Scientist: Our target is a bacterial DUF3303 domain-containing protein, and the surface the binder covers takes in a helix, some strands and the nearby loops. The binder is a minibinder of 91 residues.

Target sequence: MYFMNICTWSPEDEKEVEKRRANWKWPKGVNVICEFIDLQGCRAINVIEADASGLIASRKSWIDVMLFETFPVHPFGASKDLLKK

Starting binder sequence: SRFKLYFNADFKEMDVEELRRLSRKFRPRNVSVLIVWEDGAYVVDVGFKRTGRFINILVKDNVADVVIKGEADEDLIEEAIRDVLRFIFSN

Co-folded model of the target and the binder:
Amino acid sequence: MYFMNICTWSPEDEKEVEKRRANWKWPKGVNVICEFIDLQGCRAINVIEADASGLIASRKSWIDVMLFETFPVHPFGASKDLLKK
Amino acid sequence: SRFKLYFNADFKEMDVEELRRLSRKFRPRNVSVLIVWEDGAYVVDVGFKRTGRFINILVKDNVADVVIKGEADEDLIEEAIRDVLRFIFSN
Repeated sequence: MYFMNICTWSPEDEKEVEKRRANWKWPKGVNVICEFIDLQGCRAINVIEADASGLIASRKSWIDVMLFETFPVHPFGASKDLLKK
Repeated sequence: SRFKLYFNADFKEMDVEELRRLSRKFRPRNVSVLIVWEDGAYVVDVGFKRTGRFINILVKDNVADVVIKGEADEDLIEEAIRDVLRFIFSN
């Protein structure tokens, strides 16, 4: 199942987020479709394919500094090609 | 801490708009709520910003298996668990 994550943090945490991301890796079993950082700061957006355990594991290292908005999504329009593989 | 809760009720169908309302209630309080239906179970993660504490709940066969990591505001924890279970069960 595909999930969209919208992750936000406070301005004072910007350097910590950058440092932590540089040294962090996605959990096994998580297929990262896309990962973006908001150029205006304090936000990242990703779409992953994972089961519930992978989804929870991907949040665990970040929950102290980030708020998560997470919801299921499905390939649509131009992204339908994800289903052909 | 870890405990189980037992219910005599049916699961509700997943309601996306109700889930969004639940999430909007908790976000201003630095709480991220995740509810996923998978393999005949609800899998729940409630994350607390600032402290990094969390609540995990597995709800299957009318049993909610609750794990709370760390100490957090007891009232907020109780409210979050109550609201999640109200979302999941038909009463």

How do the two meet?

Colleague: The binder's strands lie against target residues that include A52, L55, I56, R59 and K60. Its first helix reaches the backbone of target F68, and one of its loops meets target S10 and D64 through L67. All structures and outcomes here are computed, so they describe predicted interface quality with no experiment behind them.

Scientist: The first step changes the binder from F to E at position 54. Does that damage binding?

Colleague: It doesn't; predicted binding improves. On the binder's fourth strand, F54 rests against target K60, whereas E54 only grazes target I56, K60 and I63. An acidic side chain may suit the neighbourhood of a lysine better than a ring does, although no salt bridge appears. This variant becomes the current lead.

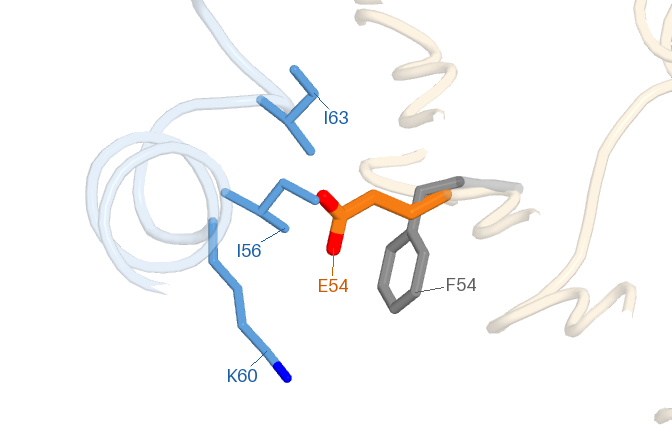
F to E at position 54, with the old side chain gray, the new one orange, and target I56, K60 and I63 blue. Here and below, any dashes link polar atoms that lie close in one sampled model; the text goes by what most predictions agree on, which may be fewer bonds.

Scientist: Is L to G at position 34 a gain or a loss, in your view?

Colleague: A large predicted loss. L34, on the binder's second strand, nestles against target L55, R59 and T70, and with glycine no reliable bound arrangement emerges. Glycine probably leaves a hydrophobic gap, and it may also loosen the strand. The leucine stays.

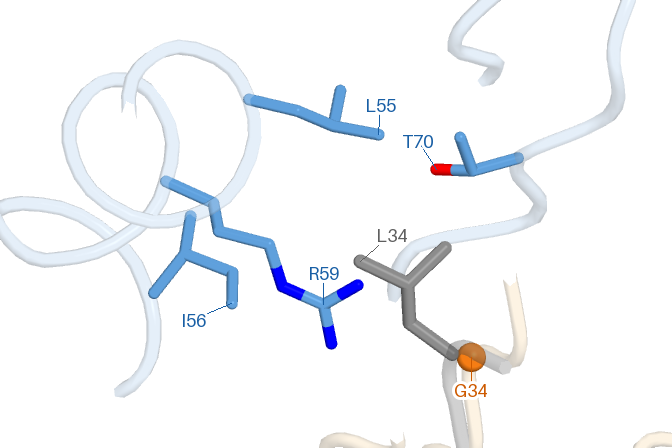
L to G at position 34, overlaid on the earlier pose, with target L55, I56, R59 and T70.

Scientist: Does N to D at position 56 give stronger binding than the current lead has?

Colleague: No, modelled binding about matches it. Either side chain on the binder's fourth strand merely brushes target I56, so the added charge seems to have little to act on. The edit is not carried forward.

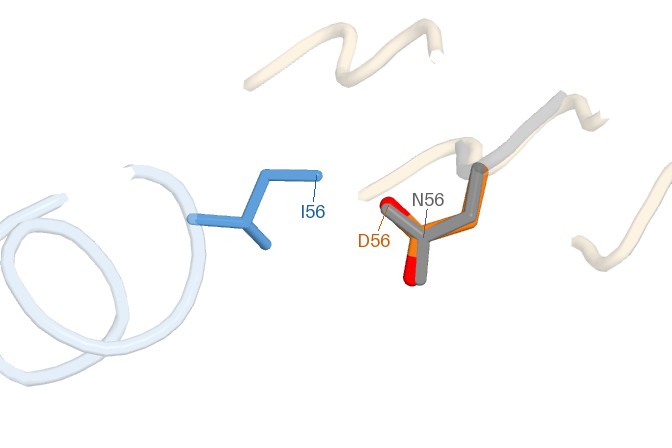
N to D at position 56, beside target I56.

Scientist: Does F to L at position 48 reduce affinity?

Colleague: Yes, predicted affinity falls sharply. F48, on the binder's third strand, hardly touches target I63 and D64, yet the leucine variant cannot be placed with confidence. Those faint contacts don't explain the result; perhaps the ring supports the binder's own fold. The current lead keeps F48.

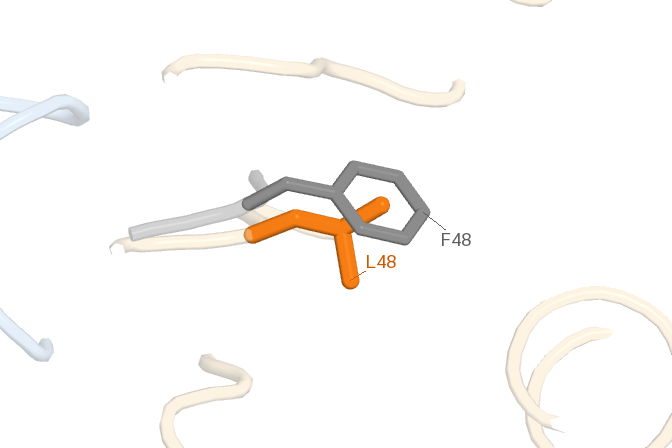
F to L at position 48, with no target residue near enough to draw.

Scientist: Does E to K at position 38 weaken or strengthen binding?

Colleague: It greatly weakens predicted binding. E38, on the binder's second strand, lies against target A52 and hydrogen bonds to its backbone. With lysine, the complex becomes uncertain. Glutamate can accept a hydrogen bond from a backbone amide and lysine's side chain cannot, which may explain the loss. E38 remains.

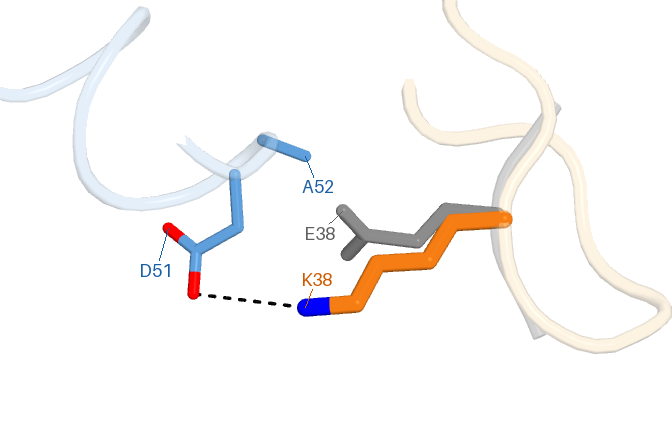
E to K at position 38, with target D51 and A52.

Scientist: Assess whether R to K at position 27 damages binding.

Colleague: It does; computed binding suffers badly. R27 reaches from the binder's first helix to hydrogen bond with the backbone of target F68, while the lysine variant finds no dependable placement. Both are positive, so arginine's length and its broad hydrogen-bonding head probably matter more than charge alone. The edit is dropped.

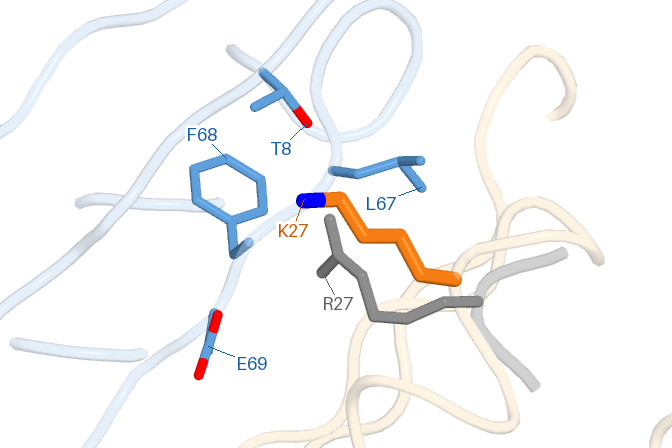
R to K at position 27, with target T8, L67, F68 and E69.

Scientist: Would you call L to S at position 34 a gain or a loss?

Colleague: A heavy loss in the prediction. Leucine's fit against target L55, R59 and T70 gives way to an unsettled complex. Serine is small and polar and, like glycine, presumably cannot fill that space. The binder keeps L34.

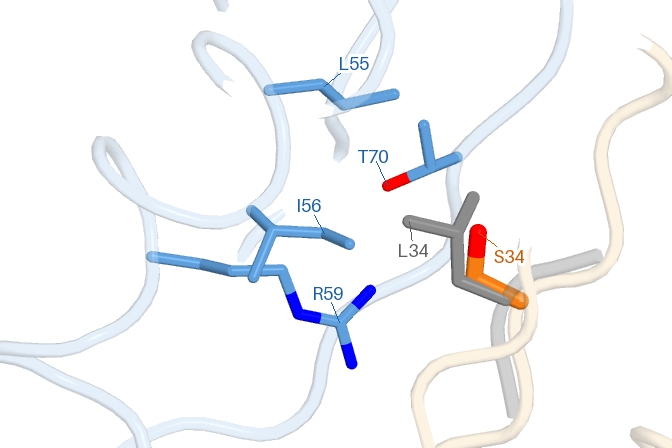
L to S at position 34, overlaid on the earlier pose, with target L55, I56, R59 and T70.

Scientist: Does S to L at position 32 bring stronger binding?

Colleague: No, binding is expected to be far weaker. S32, on the binder's second strand, sits against target F68 and hydrogen bonds to that residue's backbone, while its own backbone bonds to target R59. Leucine yields no convincing complex. It lacks the hydroxyl and may be too bulky where the chains come so close, so serine stays.

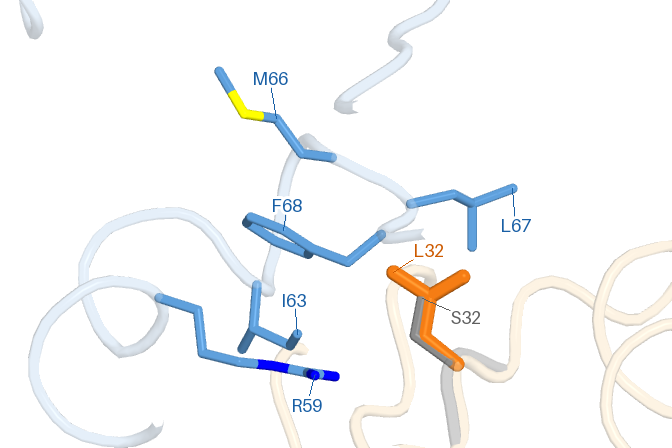
S to L at position 32, overlaid on the earlier pose, with target R59, I63, M66, L67 and F68.

Scientist: The next step is R to D at position 50. Does it lower affinity?

Colleague: Yes, modelled affinity drops steeply. In the current lead, this loop arginine hydrogen bonds to target S10, forms salt bridges with target E12 and D13, and pairs backbone to backbone with target D64. The aspartate variant has no trustworthy placement, plausibly because those acidic residues repel it. R50 is retained.

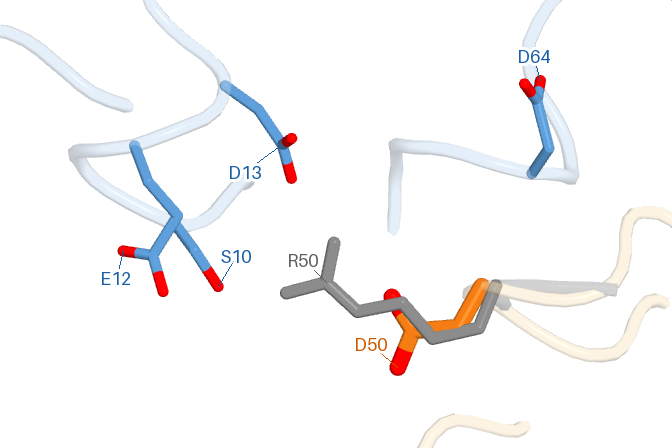
R to D at position 50, with target S10, E12, D13 and D64.

Scientist: Does E to Y at position 54 strengthen binding or weaken it?

Colleague: It weakens it, by prediction. Glutamate only skims target I56, K60 and I63. Tyrosine settles against I63, but binder S32 loses its backbone hydrogen bond to target R59. Both aromatic residues tried here trail glutamate, which suggests that a flexible, acidic side chain suits this spot better. E54 stays.

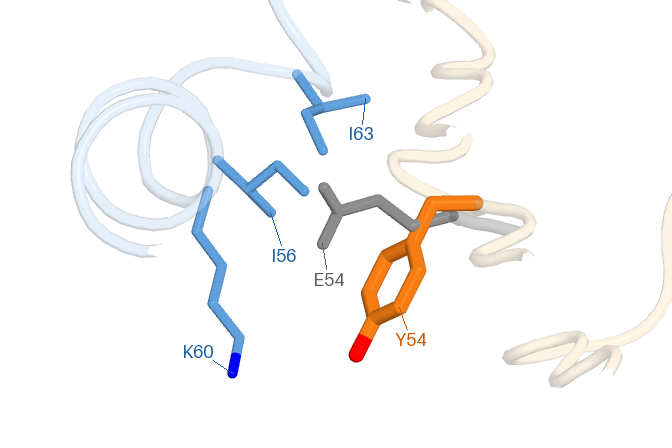
E to Y at position 54, with target I56, K60 and I63.

Scientist: Does R to L at position 27 harm binding?

Colleague: It does; predicted binding suffers severely. Leucine's side chain cannot make arginine's hydrogen bond to the backbone of target F68, and the binder's position becomes doubtful. Together with the lysine result, this points to a need for arginine's particular reach and geometry, and the current lead keeps it.

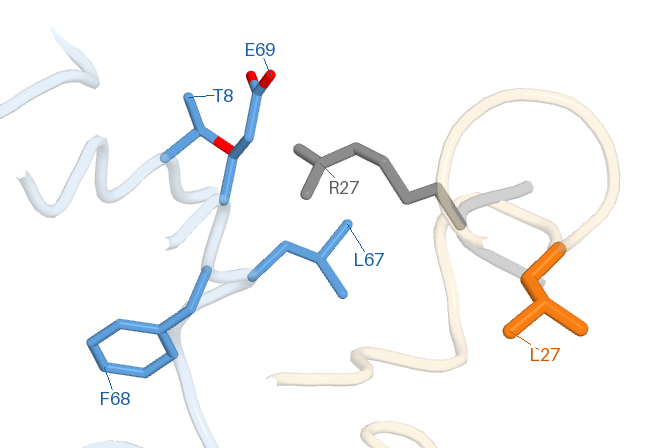
R to L at position 27, overlaid on the earlier pose, with target T8, L67, F68 and E69.

Scientist: Is S to M at position 32 a gain or a loss?

Colleague: A large computed loss. Serine has its hydrogen bonds to target R59 and F68, whereas methionine leaves no well-defined complex. Though more flexible than leucine, it too is large and has no hydroxyl, so the site seems to favor a small polar residue. The edit is set aside.

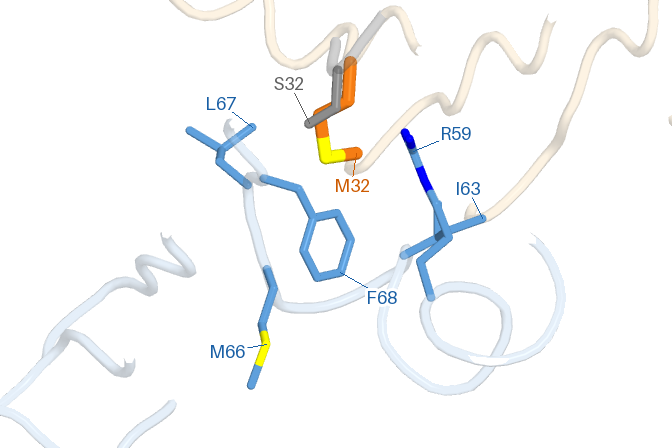
S to M at position 32, with target R59, I63, M66, L67 and F68.

Scientist: Does Y to W at position 42 make binding stronger than in the current lead?

Colleague: No, predicted binding is about level. Neither ring, on the binder's third strand, keeps a consistent contact with the target. Binder E54 now leans on target I63, but with no clear benefit, so the tyrosine remains.

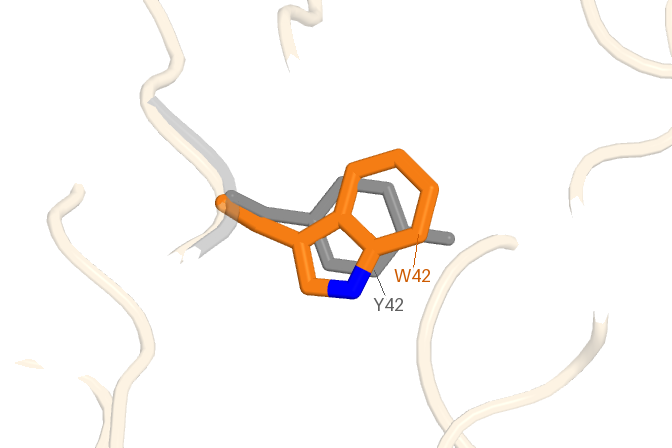
Y to W at position 42, with no target residue close enough to show.

Scientist: Does S to K at position 23 reduce affinity?

Colleague: No, predicted affinity increases. S23, on the binder's first helix, makes no lasting target contact, while the longer lysine hydrogen bonds to the backbone of target T70. Binder R27 also gains a hydrogen bond to target T8, and binder E54 rests on target I63, although binder S32 loses its backbone bond to target R59. A second anchor for the helix may outweigh that loss. This becomes the current lead, carrying K23 and E54.

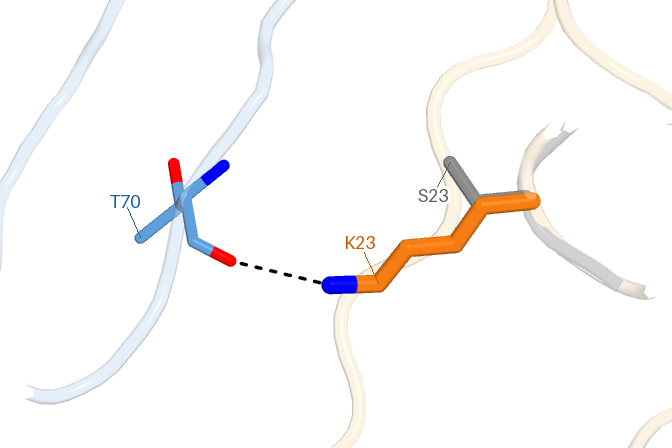
S to K at position 23, beside target T70.

Scientist: Does R to A at position 53 weaken or strengthen binding?

Colleague: It weakens modelled binding a great deal. Both residues, on the binder's fourth strand, only graze target I63, so the local contacts don't account for it. Elsewhere, binder R27 loses its contact with target L67 and its bond to the backbone of target F68. R53 may help position the binder indirectly, and it stays.

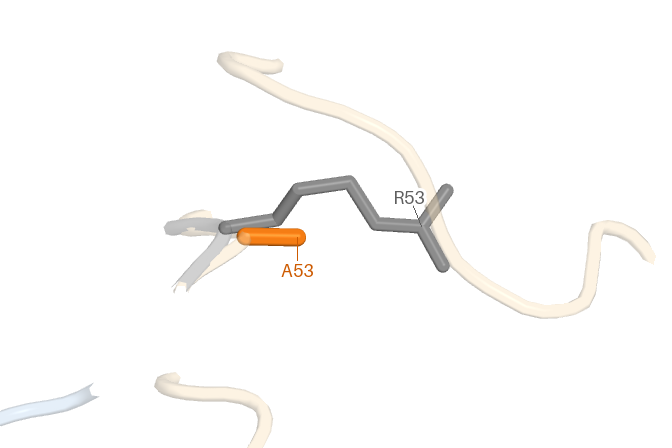
R to A at position 53, with no target residue near enough to draw.

Scientist: Assess whether R to K at position 50 damages binding.

Colleague: It doesn't; predicted binding is stable. In the current lead, R50 just brushes target D64, so its earlier salt bridges are not a constant feature. K50 makes a backbone-to-backbone hydrogen bond with that same residue. Either positive side chain seems acceptable where aspartate was not. With no clear gain, arginine is kept.

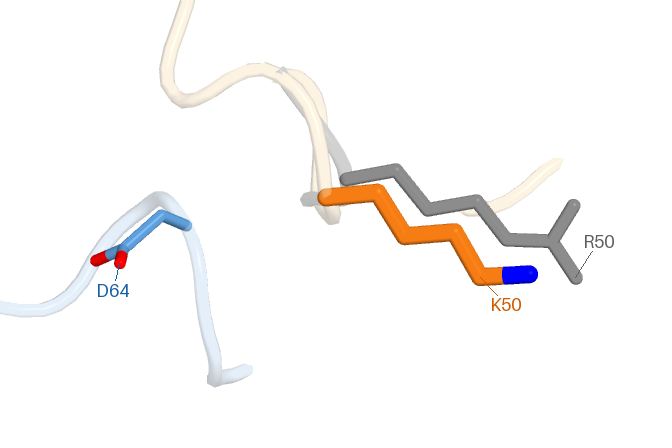
R to K at position 50, beside target D64.

Scientist: Is K to M at position 23 a gain or a loss?

Colleague: A large loss, going by the prediction. Lysine bonds to the backbone of target T70, and the methionine variant has no reliable bound position. Methionine is also long, but lacks the charged amino group, so length alone is apparently not enough. K23 stays.

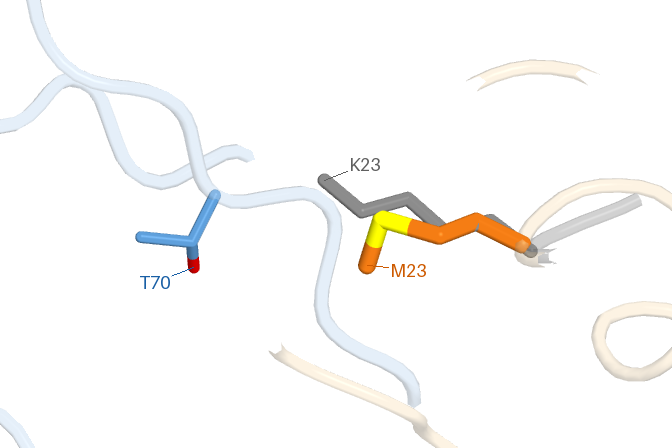
K to M at position 23, overlaid on the earlier pose, with target T70.

Scientist: Which design ranks best overall?

Colleague: The one combining F to E at position 54 with S to K at position 23. Its predicted binding is far better than the start's, and its interface is modelled with confidence.

Its sequence is: SRFKLYFNADFKEMDVEELRRLKRKFRPRNVSVLIVWEDGAYVVDVGFKRTGREINILVKDNVADVVIKGEADEDLIEEAIRDVLRFIFSN

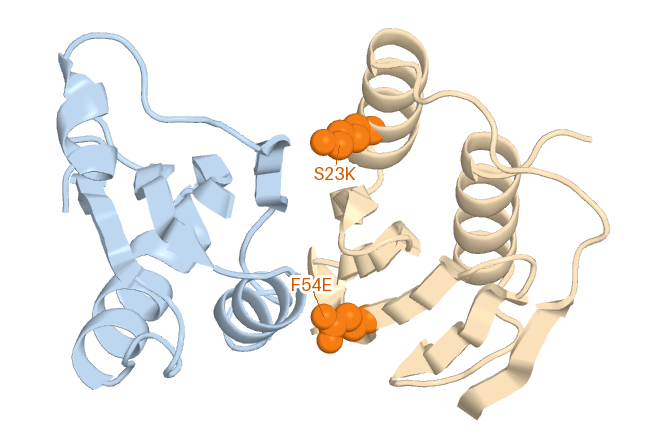
The whole final complex, with the target pale blue, the binder pale orange, and the changed binder side chains K23 and E54 as orange spheres.

Scientist: So what does this target want from a binder?

Colleague: The predictions favor long, positive hydrogen-bond donors on the binder's first helix: K23 for the backbone of target T70, and R27 for target T8 and the backbone of F68. On the second strand, they favor small, polar S32 against target F68, hydrophobic L34 against target L55, R59 and T70, and acidic E38 at target A52. Binder V36, V43, D45 and K49 also line the interface, but no step varies them.

Around that core, the predictions prefer glutamate to an aromatic ring at binder position 54, and accept arginine or lysine at 50. They also favor keeping binder F48 and R53, despite how little these touch the target. The edits they advise against are bulk at 32, shrinking 34, reversing the charge at 38 or 50, removing the donor at 23, and replacing the arginine at 27, even with lysine.